User: How does a nanobody grip a patch where exposed aromatic and aliphatic side chains lie among charges and backbone groups that need polar partners? The target is a putative TrmH family tRNA/rRNA methyltransferase from Peptostreptococcaceae, possibly one domain of it.

Target: MTDENRFVLILDRIQDPGNMGTIIRSAHAAGVDAIVALKGCVDVYNPKVIRSTMGSIFDMNIIHTTQEEALRVLKLKNFDIVSSYLDTNNYYNTVEYNYKTALVIGNEANGINEELVSKSDVLVKIPIYGKAESLNAAISSAILMYEIKKYLV

Starting nanobody: QVQLQESGGGLVQAGDSLRLSCTTSGSTFSDLDMGWFRQAPGEEREFGASISRRGTTKYADSVKGRFTISRDNAKNTVYLQMNSLKAEDTAVYYCAALYYDERSGREPELYWGQGTQVTVSS

Folding the sequences together gives this model.
Amino acid sequence: MTDENRFVLILDRIQDPGNMGTIIRSAHAAGVDAIVALKGCVDVYNPKVIRSTMGSIFDMNIIHTTQEEALRVLKLKNFDIVSSYLDTNNYYNTVEYNYKTALVIGNEANGINEELVSKSDVLVKIPIYGKAESLNAAISSAILMYEIKKYLV
Amino acid sequence: QVQLQESGGGLVQAGDSLRLSCTTSGSTFSDLDMGWFRQAPGEEREFGASISRRGTTKYADSVKGRFTISRDNAKNTVYLQMNSLKAEDTAVYYCAALYYDERSGREPELYWGQGTQVTVSS
């Protein structure tokens, strides 16, 4: 991450290769400056991930690091940490996002770990109007990325 | 089937320069996006630099300004010129080729070389 970065994506244990590839492709399209793949994510260079990126893999800045180091750097560079989290009253489209935003997307089954949640400046959710308990992680990430991008242009 | 052969690694002193080469075979080089990655002991493979089939370059922040990627389509070769080397640049460097064909819809494939060791002593 550099001082010029304003929009970064933090991936906490994204383990499904299809989700990872779709997230990378979506982040590229949304103009995300960097993807931070925390320890525990699927190998972003495995064949299924590559196929799901549809050629975008070399166009994205992808950083592999630990949660501790990522949190340290995010605070040092004055990022607001926004986490997707179901137990909140903040709907994603009611928040005014800051000029420097780090969006956290959590594990498909378990969500975002407790330390990341506790260190987040904002917790947001996407409303579910149907019977489903949650959205697919890649779909959730795309919705959130494009909402946040509105505040960074 | 893309095959990649790296060369040019070795032991150098901090501040030195080194040039890596990667020669490709088994596919049309002009259809490949090329890259250099590196992996230090106990770490995950890290993006270093890439050059698209159209010549567009991209660099990791840690190497920007010190490393230059280039390609020679006549020789089916991609190069990494590494200047102002630091101890932190010590790693195995891997050449990578990304194949995809926008017209055919063929699924993208990423191919790797065997790697070449670069060691920078202080």
């Amino acid at each position: 991450m550099t001082d010029e970065n304003r929009f970064v994506l933090i991936l906490d244990r994204i383990q499904d290769p299809g989700n990872m590839g779709t997230i990378i492709r979506s982040a590229h399209a949304a103009g995300v400056d960097a993807i931070v793949a925390l320890k525990g994510c699927v190998d972003v260079y495995n064949p299924k991930v590559i196929r799901s990126t549809m050629g975008s893999i070399f166009d994205m800045n992808i950083i592999h690091t630990t949660q501790e180091e990522a949190l340290r750097v995010l605070k040092l560079k004055n990022f607001d940490i926004v986490s997707s989290y179901l137990d909140t009253n903040n709907y994603y489209n009611t928040v005014e996002y800051n000029y420097k935003t780090a969006l956290v997307i959590g594990n498909e089954a378990n969500g975002i770990n407790e330390e990341l949640v506790s260190k987040s400046d904002v917790l947001v959710k996407i409303p579910i109007y149907g019977k489903a308990e949650s959205l697919n992680a890649a779909i959730s990430s795309a919705i959130l990325m494009y909402e946040i991008k509105k505040y960074l242009v | 089937q893309v095959q990649l052969q790296e060369s040019g690694g070795g032991l150098v002193q901090a501040g030195d320069s080194l040039r890596l080469s990667c020669t490709t075979s088994g596919s049309t080089f002009s259809d490949l996006d090329m890259g250099w990655f590196r992996q230090a002991p106990g770490e995950e493979r890290e993006f270093g630099a890439s050059i698209s089939r159209r010549g567009t370059t991209k660099y990791a922040d840690s190497v920007k300004g010190r490393f230059t990627i280039s390609r020679d389509n006549a020789k089916n070769t991609v190069y990494l010129q590494m200047n102002s080397l630091k101890a932190e640049d010590t790693a195995v460097y891997y050449c990578a080729a990304l194949y995809y064909d926008e017209r055919s819809g063929r699924e993208p494939e990423l191919y790797w070389g065997q790697g070449t060791q670069v060691t920078v002593s202080s």

Model: It must cover the greasy surface without stranding the polar groups. All structures and outcomes here are predictions, so experiments might disagree. Numbering runs sequentially along each chain, and each round makes replacements in the template, the best design so far.

User: In CDR3, Ala96 grazes target Phe58, while Leu110 rests against target Tyr45, Ile50 and Phe58. Do A96E and L110F sacrifice binding strength?

Model: Yes, predicted strength falls sharply. No reliable pose emerges, so contacts cannot explain it, though burying a charge beside an aromatic ring may be costly.

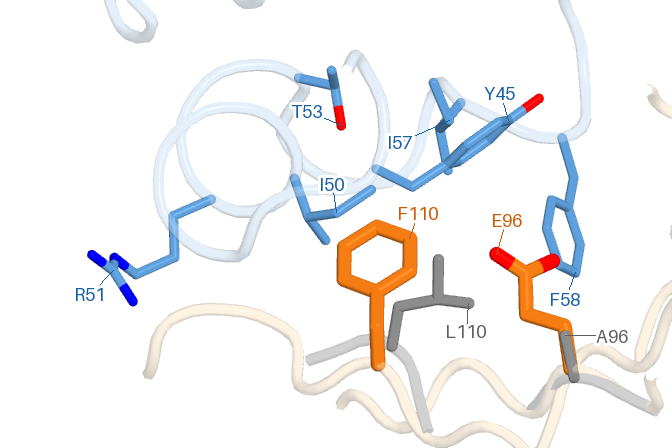
A96E and L110F laid onto the earlier pose near target Tyr45, Ile50 and Phe58, with old side chains gray, new ones orange and target residues blue. In every panel, a dashed line is a polar contact in that particular model; the text goes by what most predictions agree on, which may be fewer bonds.

User: Asp33 in CDR1 touches target Phe58, and Glu109 in CDR3 skims target Ile50. Would D33L with E109Y bind more strongly or weakly?

Model: Far more weakly, the prediction says, with no settled pose. Leucine might seem a natural partner for phenylalanine, but removing two acids could disturb the loops.

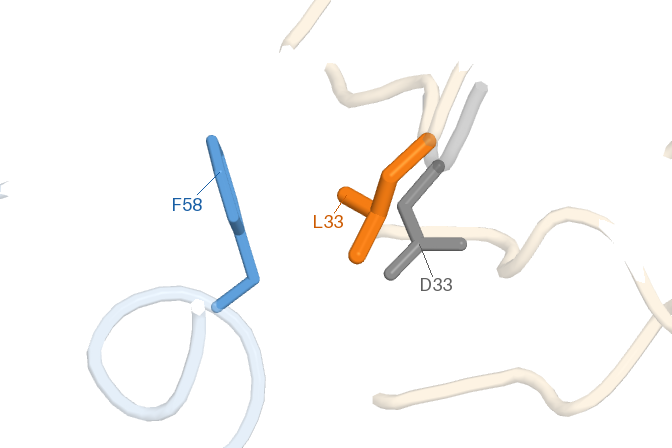
D33L beside target Phe58.

User: Ser50 in CDR2 also meets target Phe58. Quick check on S50N with E109D, which shortens the acid near target Ile50: gain, loss, or wash?

Model: A large predicted loss. The binder cannot be placed confidently, leaving it unclear which modest change is responsible.

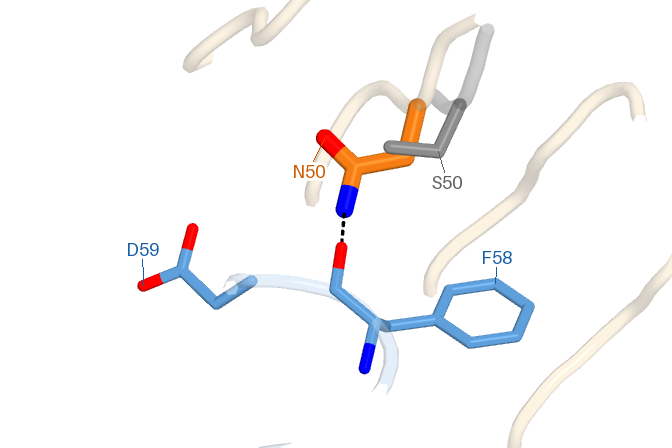
S50N near target Phe58 and Asp59.

User: Binder Asp33 touches target Phe58, and Tyr100 in CDR3 lies on target Gly55. Rate D33S with Y100Q: helps, hurts, or neutral?

Model: About neutral, as computed, so the starting design remains the template. Ser33 still meets the ring, and Gln100 hydrogen-bonds to the backbone of target Met54. That may offset lost contacts, including binder Glu107's salt bridge to target Arg51.

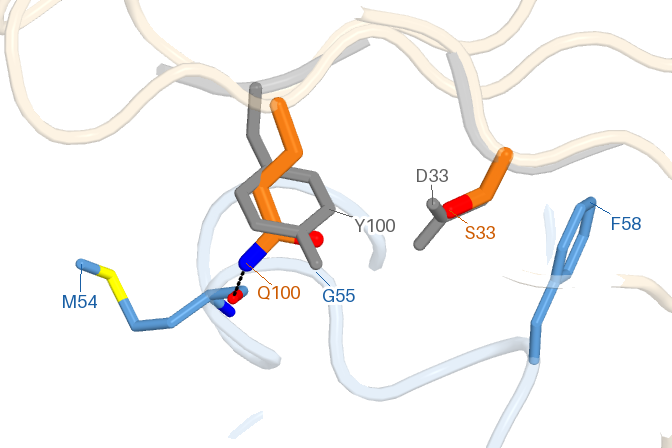
D33S and Y100Q with target Met54, Gly55 and Phe58.

User: Lys58 in CDR2 leans on target Asp59, and Glu107 in CDR3 pairs with target Arg51. Do K58R and E107P cost any strength?

Model: No, predicted strength improves, and both enter the template. Arg58 hydrogen-bonds to the backbone of target Phe58 and Met60. Pro107 touches target Arg51 without the salt bridge, and binder Tyr100 gains contact with target Met54. Arginine's multiple donors may suit that backbone, or proline may steady the loop.

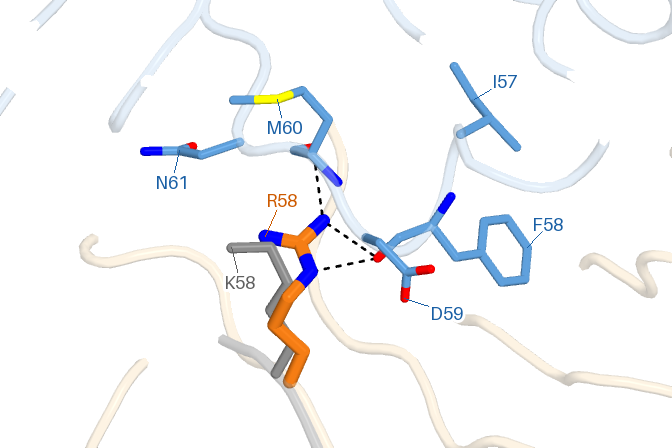
K58R beside target Phe58, Asp59 and Met60.

User: Binder Arg58 now holds that backbone, and Leu110 covers target Tyr45, Ile50 and Phe58. With R58N and L110F, is the result stronger or weaker?

Model: Weaker, by prediction. Asn58 keeps only the backbone bond to target Phe58, Phe110 touches only target Ile50, and framework Trp112 leaves target Tyr45. The rigid ring may fit less well than leucine, but the two effects are not separated.

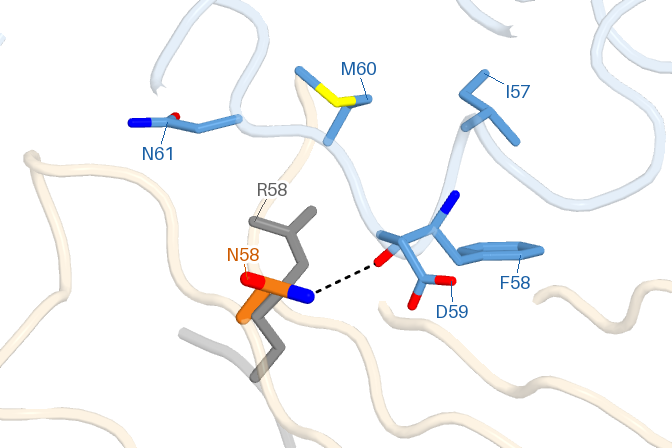
R58N beside target Phe58, Asp59 and Met60.

User: Met34 in CDR1 and Ala96 in CDR3 hardly reach target Phe58. M34W with A96M: gain, loss, or wash?

Model: A predicted gain, and both are carried forward. Met96 settles against target Phe58, while Trp34 makes no lasting target contact. The pose shifts: framework Phe47 meets target Tyr45, and Ser52 in CDR2 touches target Phe58 and hydrogen-bonds to target Asp59, although binder Arg58 loses a backbone bond. Flexible, nonpolar methionine probably fills space that alanine leaves empty; tryptophan could contribute from within the nanobody.

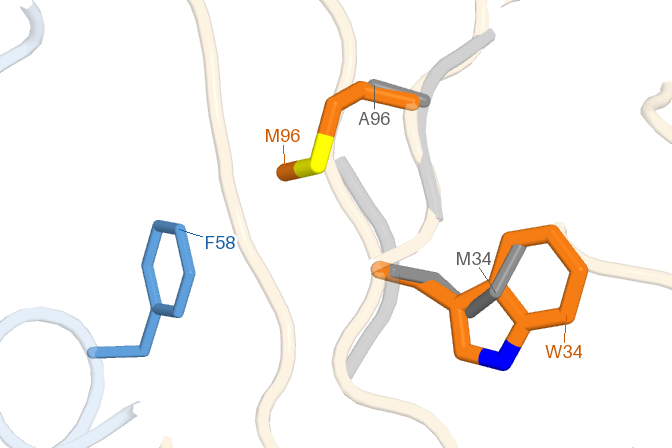
A96M and M34W with target Phe58, the old binder laid onto the new pose.

User: Binder Arg58 bonds to the backbone of target Met60, and Met96 contacts target Phe58. How do the reversions R58K and M96A rate?

Model: They hurt predicted binding badly. Lys58 rests on target Asp59 without the backbone bond, and Ala96 scarcely reaches the ring. The pose moves, and the new contacts of binder Phe47 and Ser52 vanish, suggesting that Trp34 alone cannot hold that arrangement.

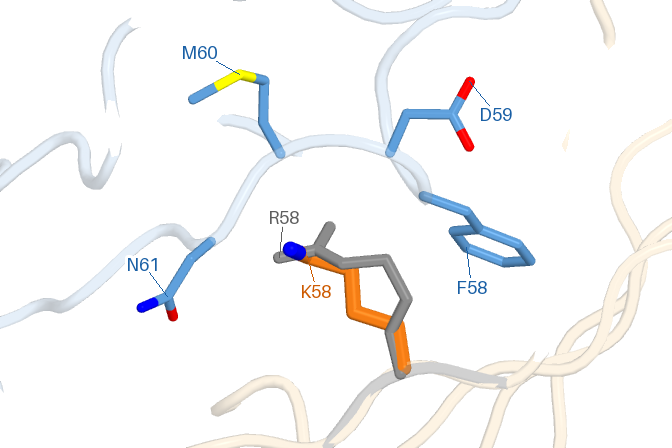
R58K near target Asp59 and Met60, the old binder laid onto the new pose.

User: Arg54 in CDR2 forms a salt bridge with target Asp59, and Leu98 in CDR3 touches target Ile50 and Phe58. Do R54K and L98Y sacrifice strength?

Model: Yes, modelled strength drops. Tyr98 adds contacts with target Met54 and Gly55, including a backbone hydrogen bond, but binder Tyr100 loses its hold on that glycine and Lys54 makes no bridge. Tyrosine may merely displace its neighbor, while lysine keeps arginine's charge without its reach.

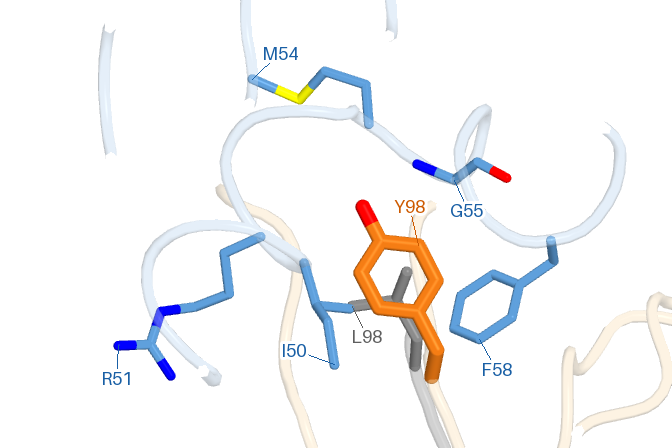
L98Y among target Ile50, Met54, Gly55 and Phe58.

User: Binder Ser50 and Ser52 both touch target Phe58, and Ser52 bonds to target Asp59. Would you call S50H with S52G stronger or weaker?

Model: Much weaker in the prediction, with no dependable pose. Glycine removes a bonding hydroxyl and may loosen CDR2, and histidine may sit poorly against the ring.

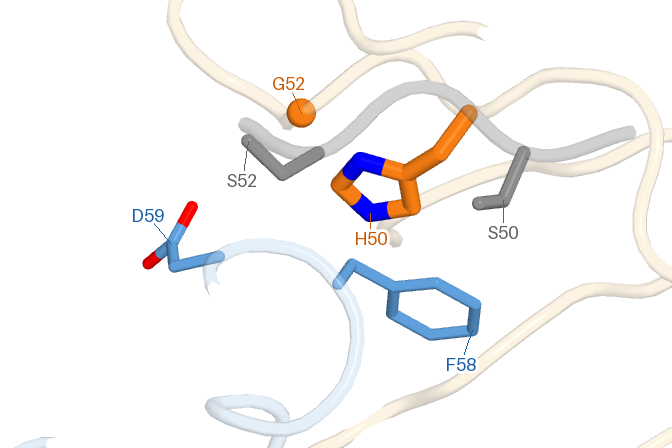
S50H and S52G beside target Phe58 and Asp59.

User: Binder Met96 lies against target Phe58, while Pro107 now has no steady target contact. M96A with P107E: gain, loss, or wash?

Model: A heavy computed loss. Glu107 restores the salt bridge to target Arg51, but Ala96 loses the ring, and the shifted pose separates binder Asp33 and Ser52 from it too. Both rounds that remove Met96 fare badly, which points to its importance without isolating it.

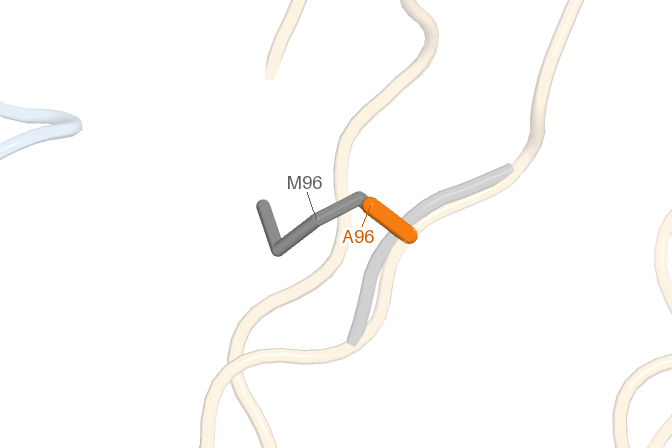
M96A, the old binder laid onto the new pose, with no target residue close enough to draw.

User: Binder Leu98 spans target Ile50 and Phe58, and Glu102 in CDR3 brushes target Met54. Does L98R with E102D help, hurt, or neither?

Model: It hurts expected binding greatly, and no convincing pose remains. A plausible cause is placing a charge between two hydrophobic side chains.

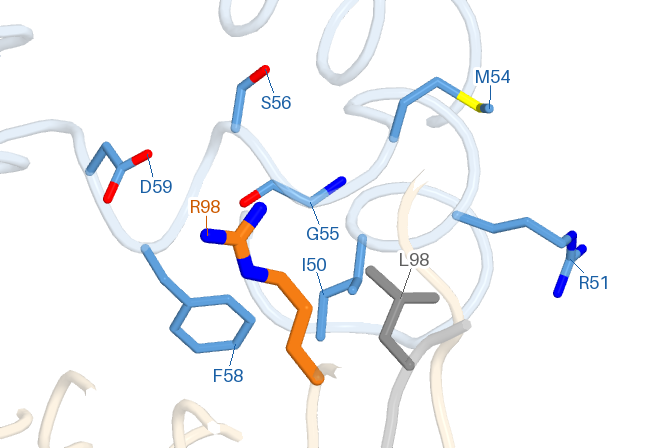
L98R near target Ile50, Arg51 and Phe58.

User: Alongside that same Leu98, binder Tyr100 covers target Met54 and Gly55 and bonds to the methionine's backbone. Do L98S and Y100L give up strength?

Model: Yes, a great deal of predicted strength, and the pose becomes uncertain. Serine probably covers too little hydrophobic surface, and leucine's side chain cannot hydrogen-bond.

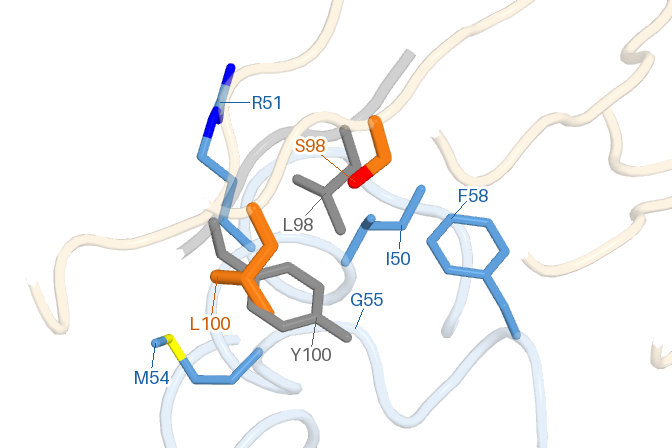
L98S and Y100L with target Ile50, Met54, Gly55 and Phe58.

User: Binder Arg54 pairs with target Asp59, and Leu110 now sits against target Pro47, Ile50 and Arg51. Stronger or weaker with R54K and L110T?

Model: Far weaker, as modelled, without a trustworthy pose. The earlier R54K variant does keep a pose, so the smaller, more polar threonine may add damage by uncovering the target helix.

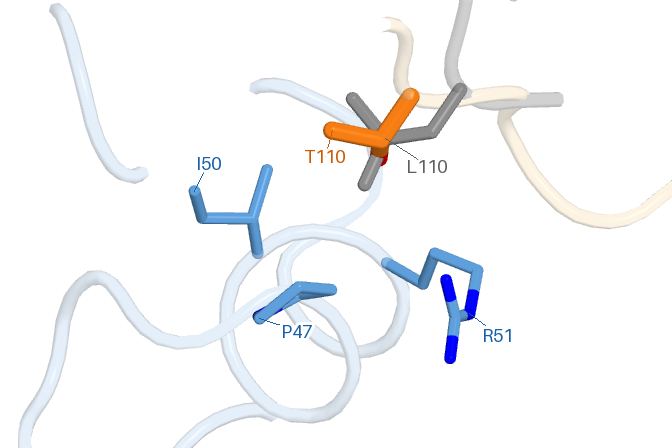
L110T beside target Pro47, Ile50 and Arg51.

User: Thr56 in CDR2 touches and hydrogen-bonds to target Asp59, and binder Arg58 bonds to the backbone of target Met60. T56S with R58N: gain, loss, or wash?

Model: A computed gain, and both join the template. Ser56 keeps its hydrogen bond, while Asn58 bonds to the backbone of both target Phe58 and Met60. R58N also appears in an earlier losing pair; the short amide may suit the shifted pose, or L110F may explain that loss.

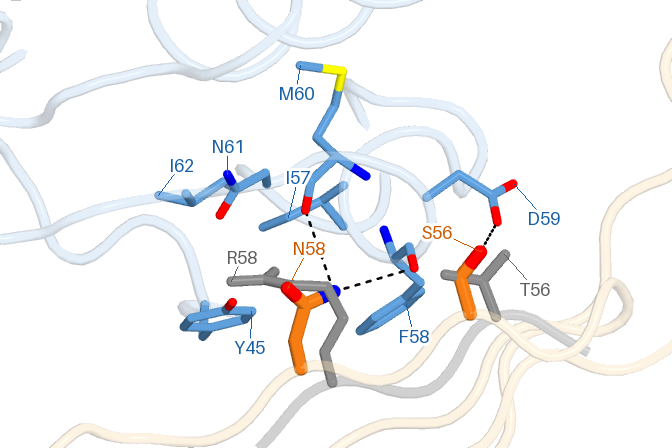
T56S and R58N near target Phe58, Asp59 and Met60.

User: Binder Ser50 touches target Phe58, and Ser56 bonds to target Asp59. Rate S50W with S56K.

Model: The pair hurts predicted binding. Trp50 reaches target Ile50 and Phe58, and Lys56 gains a salt bridge to target Asp59 and a backbone bond to target Phe58. However, binder Asp33 and Ser52 leave that ring, and framework Phe37 leaves target Tyr45. A large residue can evidently fit, but perhaps at its neighbors' expense.

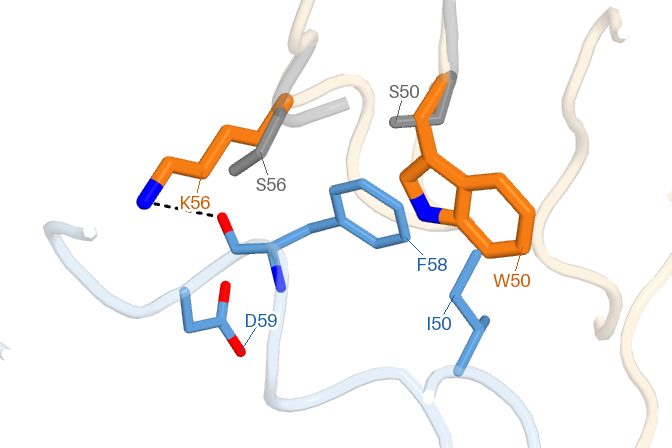
S50W and S56K with target Ile50, Phe58 and Asp59, the old binder laid onto the new pose.

User: Which design comes out best overall?

Model: The one carrying M34W, T56S, K58N, A96M and E107P relative to the start. It is predicted to bind far better, with a confidently modelled interface.

Final nanobody: QVQLQESGGGLVQAGDSLRLSCTTSGSTFSDLDWGWFRQAPGEEREFGASISRRGSTNYADSVKGRFTISRDNAKNTVYLQMNSLKAEDTAVYYCMALYYDERSGRPPELYWGQGTQVTVSS

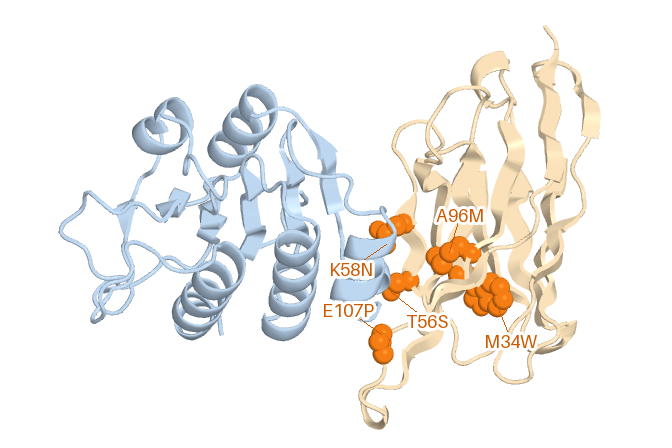
The whole final complex, target pale blue and binder pale orange, with side chains that differ from the start as orange spheres.

User: So what does this target want from a binder?

Model: The predictions favor surrounding target Phe58 with the binder's nonpolar Met96 and Leu98, edged by small residues at 33, 50 and 52. Framework Phe37 and Phe47 cover target Tyr45, while binder Tyr100, Pro108 and Leu110 spread over target Pro47, Arg51, Met54 and Gly55.

On the polar side, they favor binder hydroxyls at 52 and 56 and arginine at 54 around target Asp59, with a side chain at binder 58 that hydrogen-bonds to the target backbone.

They disfavor alanine or glutamate at binder 96, replacing the leucines at 98 and 110, and enlarging Ser50, although paired replacements make each attribution an inference. Extra contacts or salt bridges appear not to pay when they disturb the fit around target Phe58.